Researcher: This site on 5-formyltetrahydrofolate cyclo-ligase from Burkholderiaceae mixes charged side chains, which are costly to strip of water, with greasy ones that favor burial. How can a 64-residue minibinder accommodate both?

The target is: MQTKNDPKRALRATLLASREAHNEHPARAALNEVLAARLAEVIDRYEVSCVGFYWPVAGEFDARAVLTQWLAADASRSAALPIVVQPHAPMVFHAWHAQSAMKTGRYRIPVPEDETVVVPELLLIPCVGFDADRFRLGYGGGYYDRTLAAWPDAKKPVTIGIAFEAGKCDALPREAHDVPLDGIVTEEKTY

The starting binder is: MTLRELLKSKIKEFGDDEDKFKMFLIDYLEKNPKARKEIKKIFDELGVDSSLLATAIAFLPKNN

Predicted structure:
Amino acid sequence: MQTKNDPKRALRATLLASREAHNEHPARAALNEVLAARLAEVIDRYEVSCVGFYWPVAGEFDARAVLTQWLAADASRSAALPIVVQPHAPMVFHAWHAQSAMKTGRYRIPVPEDETVVVPELLLIPCVGFDADRFRLGYGGGYYDRTLAAWPDAKKPVTIGIAFEAGKCDALPREAHDVPLDGIVTEEKTY
Amino acid sequence: MTLRELLKSKIKEFGDDEDKFKMFLIDYLEKNPKARKEIKKIFDELGVDSSLLATAIAFLPKNN
């Protein structure tokens, strides 16, 4: 695997390296609190009953507390985590709640033992980087792009990116097929 | 087999399948956490994309 002349690869490496330091910053706890409050408001604004989110890897915002409180407020609500069933395939979402029994999934990411499939109405999507036009830079595997392209319901989910402002870029490289997210939430702003 | 020889073998084995290579790196680094610096040096020498190592590191479990 030789280095390709691809600006996204270089940018991703830079952003991931700086994210490690950001995760250890003393102010991180305060940033988490502000982002959590803003995220909770954004989710309520869309009036959805089922939210797909993500289990955080190092440096990502942990949305579990927000979803736990959201679920507790209305028994008709459901949450779900994505499952990588096989490489290069669309992800499937399995039901989750704060007391769910968990097992190790692909890429060492915890997934629910309960394999009940749900189809979320809103997706929280982690961003390695983003820009003000709501384009997202991910980890390079294309999993969210493939998942949205093969979405099982005719109605596509609302897509909300989650990031810290430190991941904001001036303008991400983009291709003609790239679609912006419906929103991006940071500790400073909703884009 | 040296770490360099192992990495070159896996690059050849996986070809353009970066997902399999990232999965190999995650597994290797979980078992060999002190290898980060050596892998980075080898990747620089071989011209391997540095974002592959950075991504694998992001997926490693945190120390509790």

Modeller: Each substitution can be judged against the incumbent, the best design so far. All structures and binding effects here are computed, not measured.

Researcher: Take A58Y, in binder helix 4. Is that mutant going to bind worse?

Modeller: Yes, it is predicted to. Neither it nor the starting binder has a reliable docked position, so contacts cannot say why.

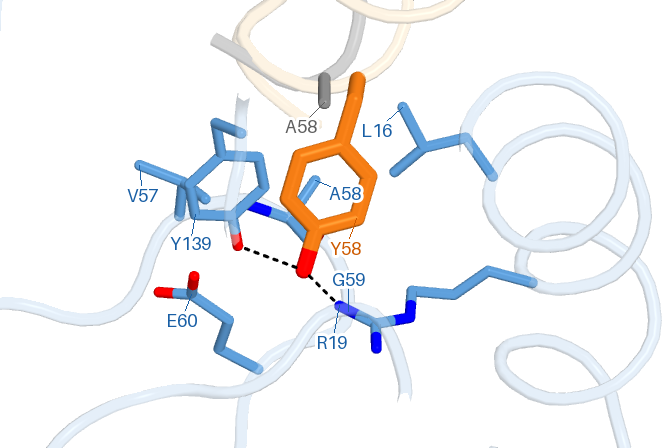
A58Y with target Leu16, Arg19, Val57 and Tyr139; in close-ups the old side chain is gray, the new one orange and target residues blue. Only one of the repeated predictions is pictured each time, with dashes for its possible hydrogen bonds; only those that persist from model to model count as bonds in the text.

Researcher: What is your verdict on E18L+D27E+E30Y, all in helix 2: a help, a hindrance, or neither?

Modeller: Neither, by prediction, so the start stays. The mutant does settle into place: binder Leu18 meets target Met1, and Glu27 and Tyr30 lie against target Arg108, Glu27 forming a salt bridge. Plausible contacts need not bring a gain.

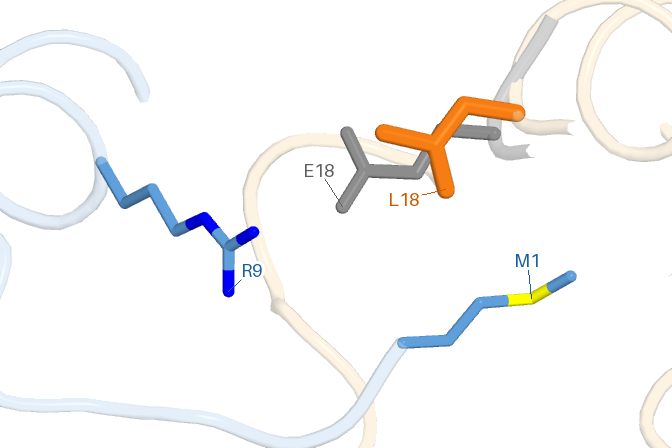
E18L with target Met1 and Arg9.

Researcher: Does A54N, in helix 4, make a weaker or stronger partner?

Modeller: Weaker, the prediction suggests. Asparagine is larger and more polar than alanine, but with no dependable complex the cause stays open.

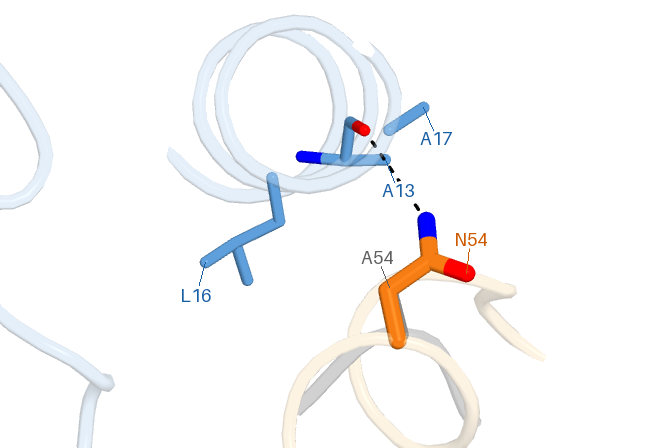
A54N with target Ala13, Leu16 and Ala17.

Researcher: Is F59E, in the same helix, likely to harm binding?

Modeller: Yes, harm is expected. Trading an aromatic ring for a charge may remove useful nonpolar surface, though this mutant's placement is also uncertain.

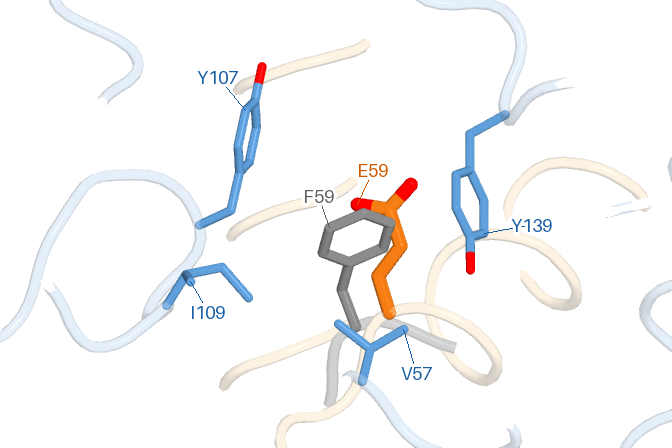
F59E with target Val57, Tyr107, Ile109 and Tyr139.

Researcher: How does D16W+E18L+S51Q, in a loop, helix 2 and helix 4 respectively, affect recognition?

Modeller: Predicted recognition suffers. No trustworthy arrangement emerges, and no single substitution can be blamed. The start remains the incumbent.

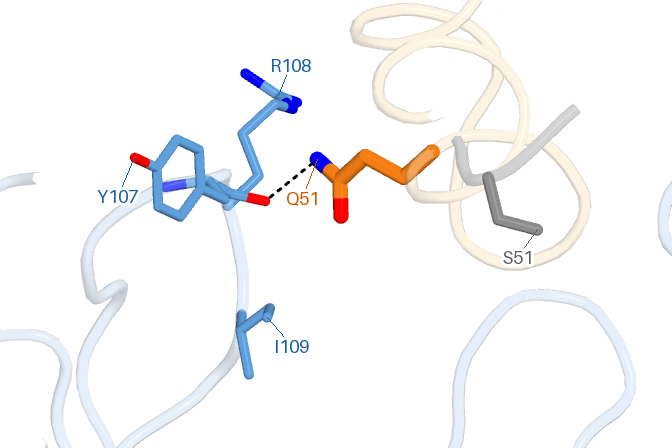
S51Q, with the old binder laid onto the new pose, and target Tyr107, Arg108 and Ile109.

Researcher: What does S51D alone, in helix 4, do to affinity?

Modeller: It raises predicted affinity greatly, and this mutant becomes the incumbent. The binder now has a defined seat, with Asp51 forming salt bridges to target Arg9 and Arg12 and touching Ala13. Those arginines lie about one helical turn apart, so a single carboxylate can reach both, probably anchoring the binder as neutral serine cannot.

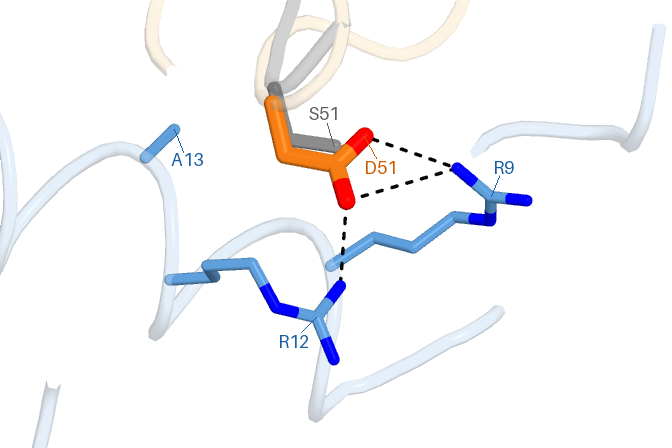
S51D with target Arg9, Arg12 and Ala13.

Researcher: In that design, binder loop residue Asp49 also pairs with target Arg9. Is the D49Q mutant going to bind worse?

Modeller: No, better, as modelled, and it is carried forward. Gln49 gives up the salt bridge but still rests on Arg9, and it hydrogen bonds to target Thr3 and the backbone of Lys4. With Asp51 already engaging Arg9, an amide that holds the target's N-terminal segment may be worth more than another charge.

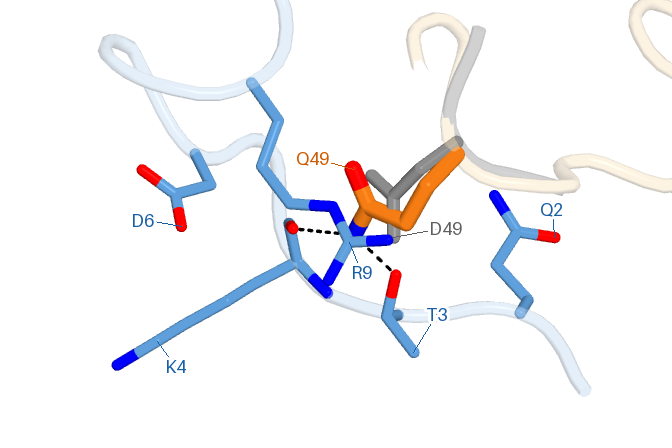
D49Q with target Thr3, Lys4 and Arg9.

Researcher: Binder Lys22 in helix 2 grazes target Tyr139. In helix 4, Thr55 lies against that tyrosine and Ile57 just reaches target Glu20. Is K22I+T55V+I57Y a help, a hindrance, or neither?

Modeller: A predicted help, and all three join the incumbent. Ile22 sits against target Tyr107, Val55 keeps the Tyr139 contact, and Tyr57 lies against Glu20. Binder Gln49 and Pro61 also gain contacts with target Met1 and Arg108, respectively. Nonpolar side chains plausibly suit the target's tyrosine rings, but the credit cannot be divided.

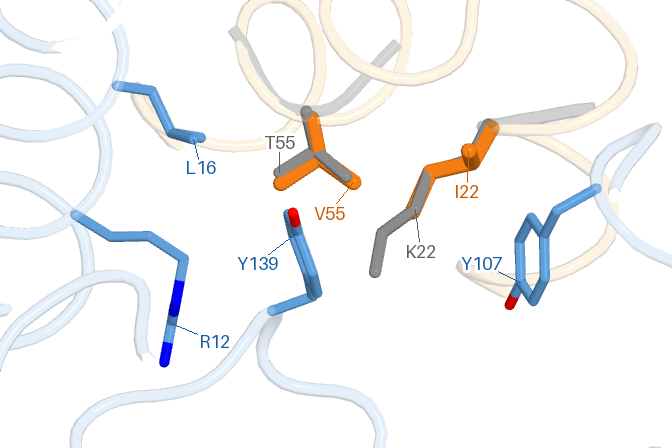
T55V and K22I with target Arg12, Leu16, Tyr107 and Tyr139.

Researcher: Binder Arg36 in helix 3 forms a salt bridge with target Glu20, Gln49 holds target Met1, Lys4 and Arg9, and loop residue Asn63 has no lasting contact. Is R36N+Q49D+N63M a weaker or stronger partner?

Modeller: Much weaker, by prediction. Asn36 and binder Tyr57 both lose touch with Glu20, and Met63 finds no partner. Asp49 regains the Arg9 salt bridge and bonds to the backbone of target Thr3, but releases Met1 and Lys4. Undoing the earlier gain and abandoning Glu20 probably both contribute.

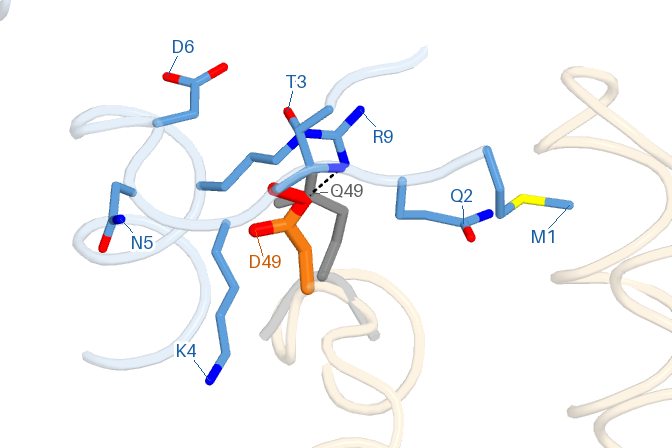
Q49D with target Met1, Thr3, Lys4 and Arg9.

Researcher: Binder Glu30 pairs with target Arg108, Phe59 nestles among target Val57, Tyr107, Ile109 and Tyr139, and terminal Asn64 has no stable partner. Is E30D+F59I+N64V likely to be harmful?

Modeller: Yes, the computed harm is large. Asp30 keeps the salt bridge and Val64 stays unengaged, but Ile59 reaches only Tyr107 and Ile109. Hydrogen bonds from binder Leu46 and Gln49 to the target's N-terminal segment also disappear. Isoleucine may underfill the hydrophobic patch, which fits the F59E result, though it is not isolated here.

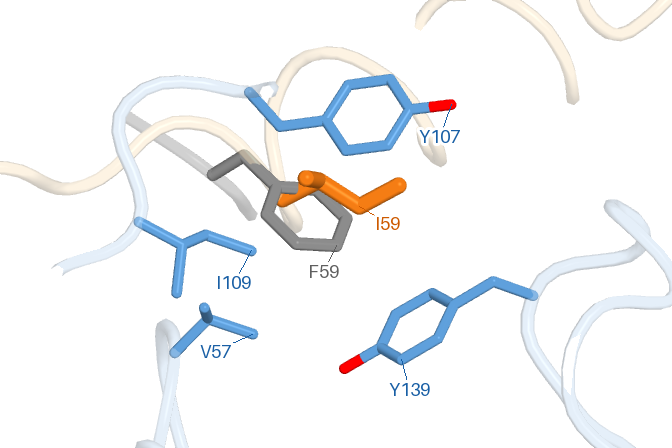
F59I with target Val57, Tyr107, Ile109 and Tyr139.

Researcher: Binder Ile26, in helix 2, leans on target Tyr107 and Arg108. How does I26R affect recognition?

Modeller: Modelled recognition looks essentially the same, so Ile26 stays. Arg26 hydrogen bonds to the Tyr107 backbone, and binder Asp19 picks up target His88. However, Arg26 brings positive charge against Arg108, binder Ile22 and Phe59 lose Tyr107, and Phe59 also loses target Ile109. The gains and losses may cancel.

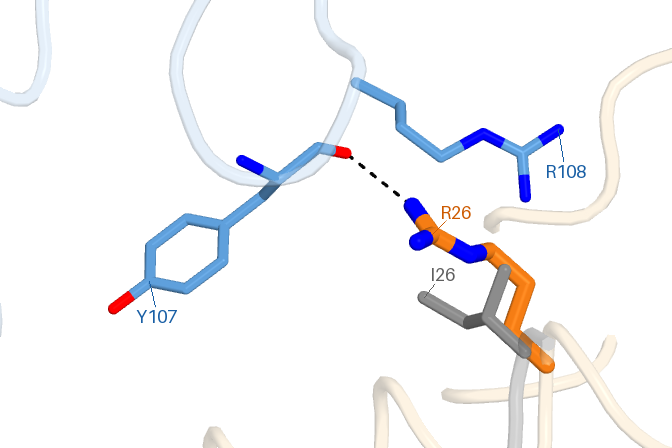
I26R with target Tyr107 and Arg108.

Researcher: Binder Phe14, in helix 1, only brushes target Met1. What does F14I do to affinity?

Modeller: It leaves predicted affinity about where it is, and is not kept. Ile14 brushes Met1 too, suggesting that the ring contributes little at the interface. Binder Gln49 loses its bond to target Lys4 without evident cost.

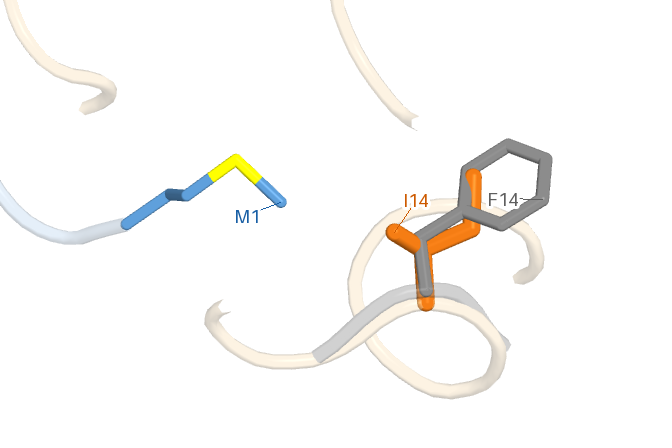
F14I with target Met1.

Researcher: Binder loop residue Asp16, like Phe14, skims target Met1, while Arg36 pairs with target Glu20. Is F14Y+D16V+R36K going to bind worse?

Modeller: Yes, worse in the prediction. Tyr14 still skims Met1, but Val16 and Lys36 make no persistent contact. Binder Tyr57 loses Glu20, although Lys62 gains target Ala58. Lysine keeps the charge yet loses the salt bridge, so arginine's reach and broad tip may matter. The accompanying substitutions leave that unproven.

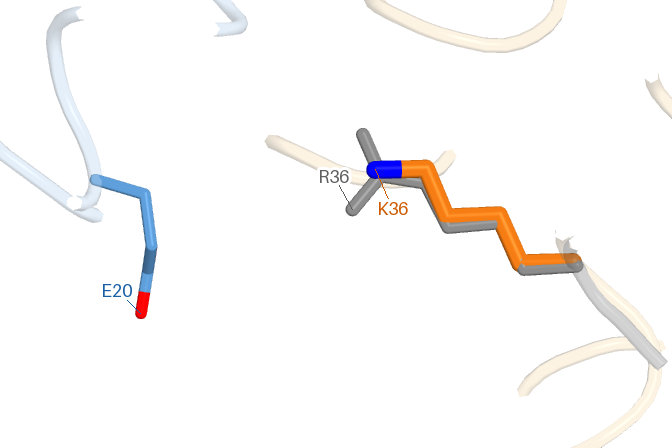
R36K with target Glu20.

Researcher: Binder loop residue Val48 lightly touches target Met1 and Gln2. In helix 4, Asp51 bridges target Arg9 and Arg12, and Leu52 rests on Met1. What is your verdict on V48M+D51H+L52I?

Modeller: A major hindrance to predicted binding. Met48 remains peripheral and Ile52 keeps Met1, but His51 merely lies against Arg9, with both salt bridges gone. Binder Leu46 and Gln49 also lose backbone bonds to target Gln2 and Met1, respectively. The missing carboxylate is the likeliest cause.

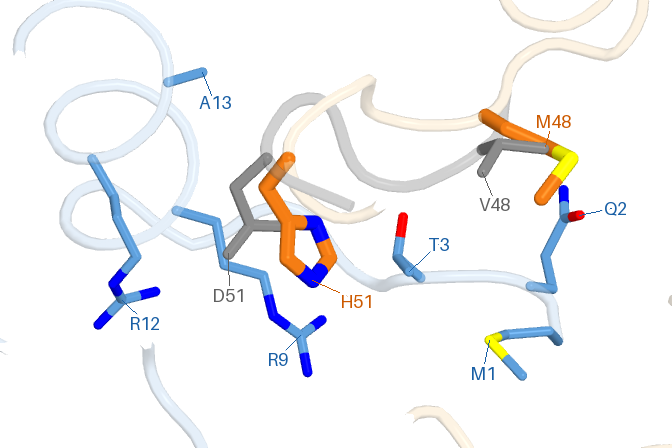
D51H and V48M with target Met1, Gln2, Thr3, Arg9 and Arg12.

Researcher: D51Q+A54F+N63F changes that same aspartate, the unengaged Asn63, and binder Ala54, which sits against target Ala13 and Leu16. Is it a weaker or stronger partner?

Modeller: Far weaker, as computed, and it no longer docks reliably. Glutamine lacks the charge to pair with the arginines, and phenylalanine may crowd the target helix. That fits A54N also faring poorly, but the effects cannot be separated.

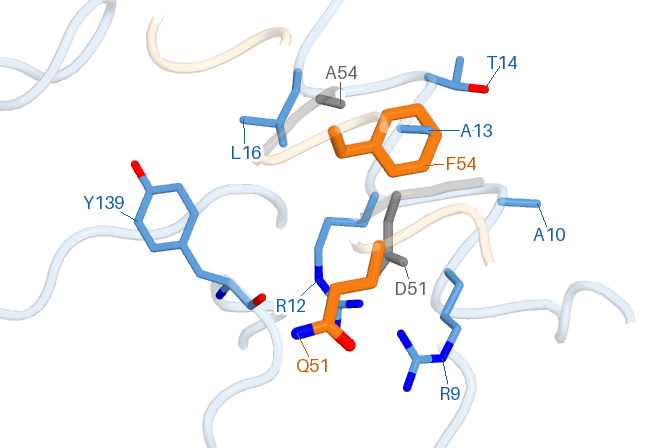
D51Q and A54F, with the mutant laid onto the earlier design's pose, and target Arg9, Arg12, Ala13 and Leu16.

Researcher: Which design is best overall?

Modeller: The one carrying K22I+D49Q+S51D+T55V+I57Y. It is predicted to bind far better than the start, with a confidently modelled interface.

Its sequence is: MTLRELLKSKIKEFGDDEDKFIMFLIDYLEKNPKARKEIKKIFDELGVQSDLLAVAYAFLPKNN

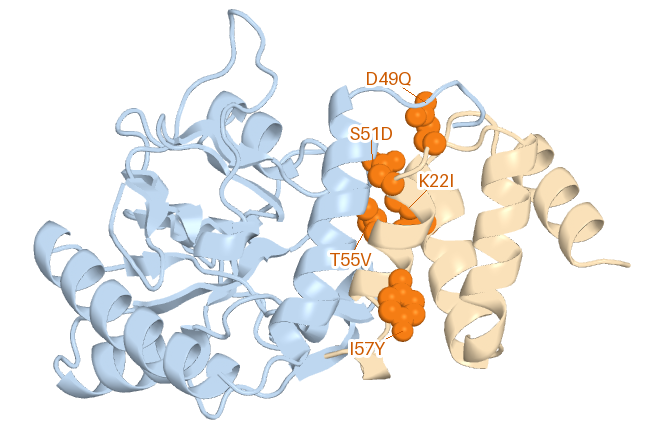
The final complex, with the target pale blue, the binder pale orange and side chains that differ from the start as orange spheres.

Researcher: What does this target want from a binder?

Modeller: Most clearly, the predictions favor aspartate at binder position 51, facing target Arg9 and Arg12, and then glutamine at 49, hydrogen bonding to the target's N-terminal segment. Each is supported by a single substitution.

They also favor nonpolar cover for target Tyr107 and Tyr139, from an aromatic Phe59 with Ile22 and Val55, though those last two and Tyr57 are supported only as a group. A small Ala54 appears to suit target Ala13 and Leu16. Complementary charges complete the modelled interface: binder Arg36 with target Glu20, and binder acids with target arginines, namely Glu18 with Arg9, Asp19 with Arg106, and Asp27 and Glu30 with Arg108.

Binder positions 14 and 26 tolerate isoleucine and arginine, respectively, without benefit. The predictions argue against removing the charge at 51, enlarging 54, putting a charged or smaller side chain at 59, or replacing Arg36 even with lysine, although much of that evidence comes from combined substitutions.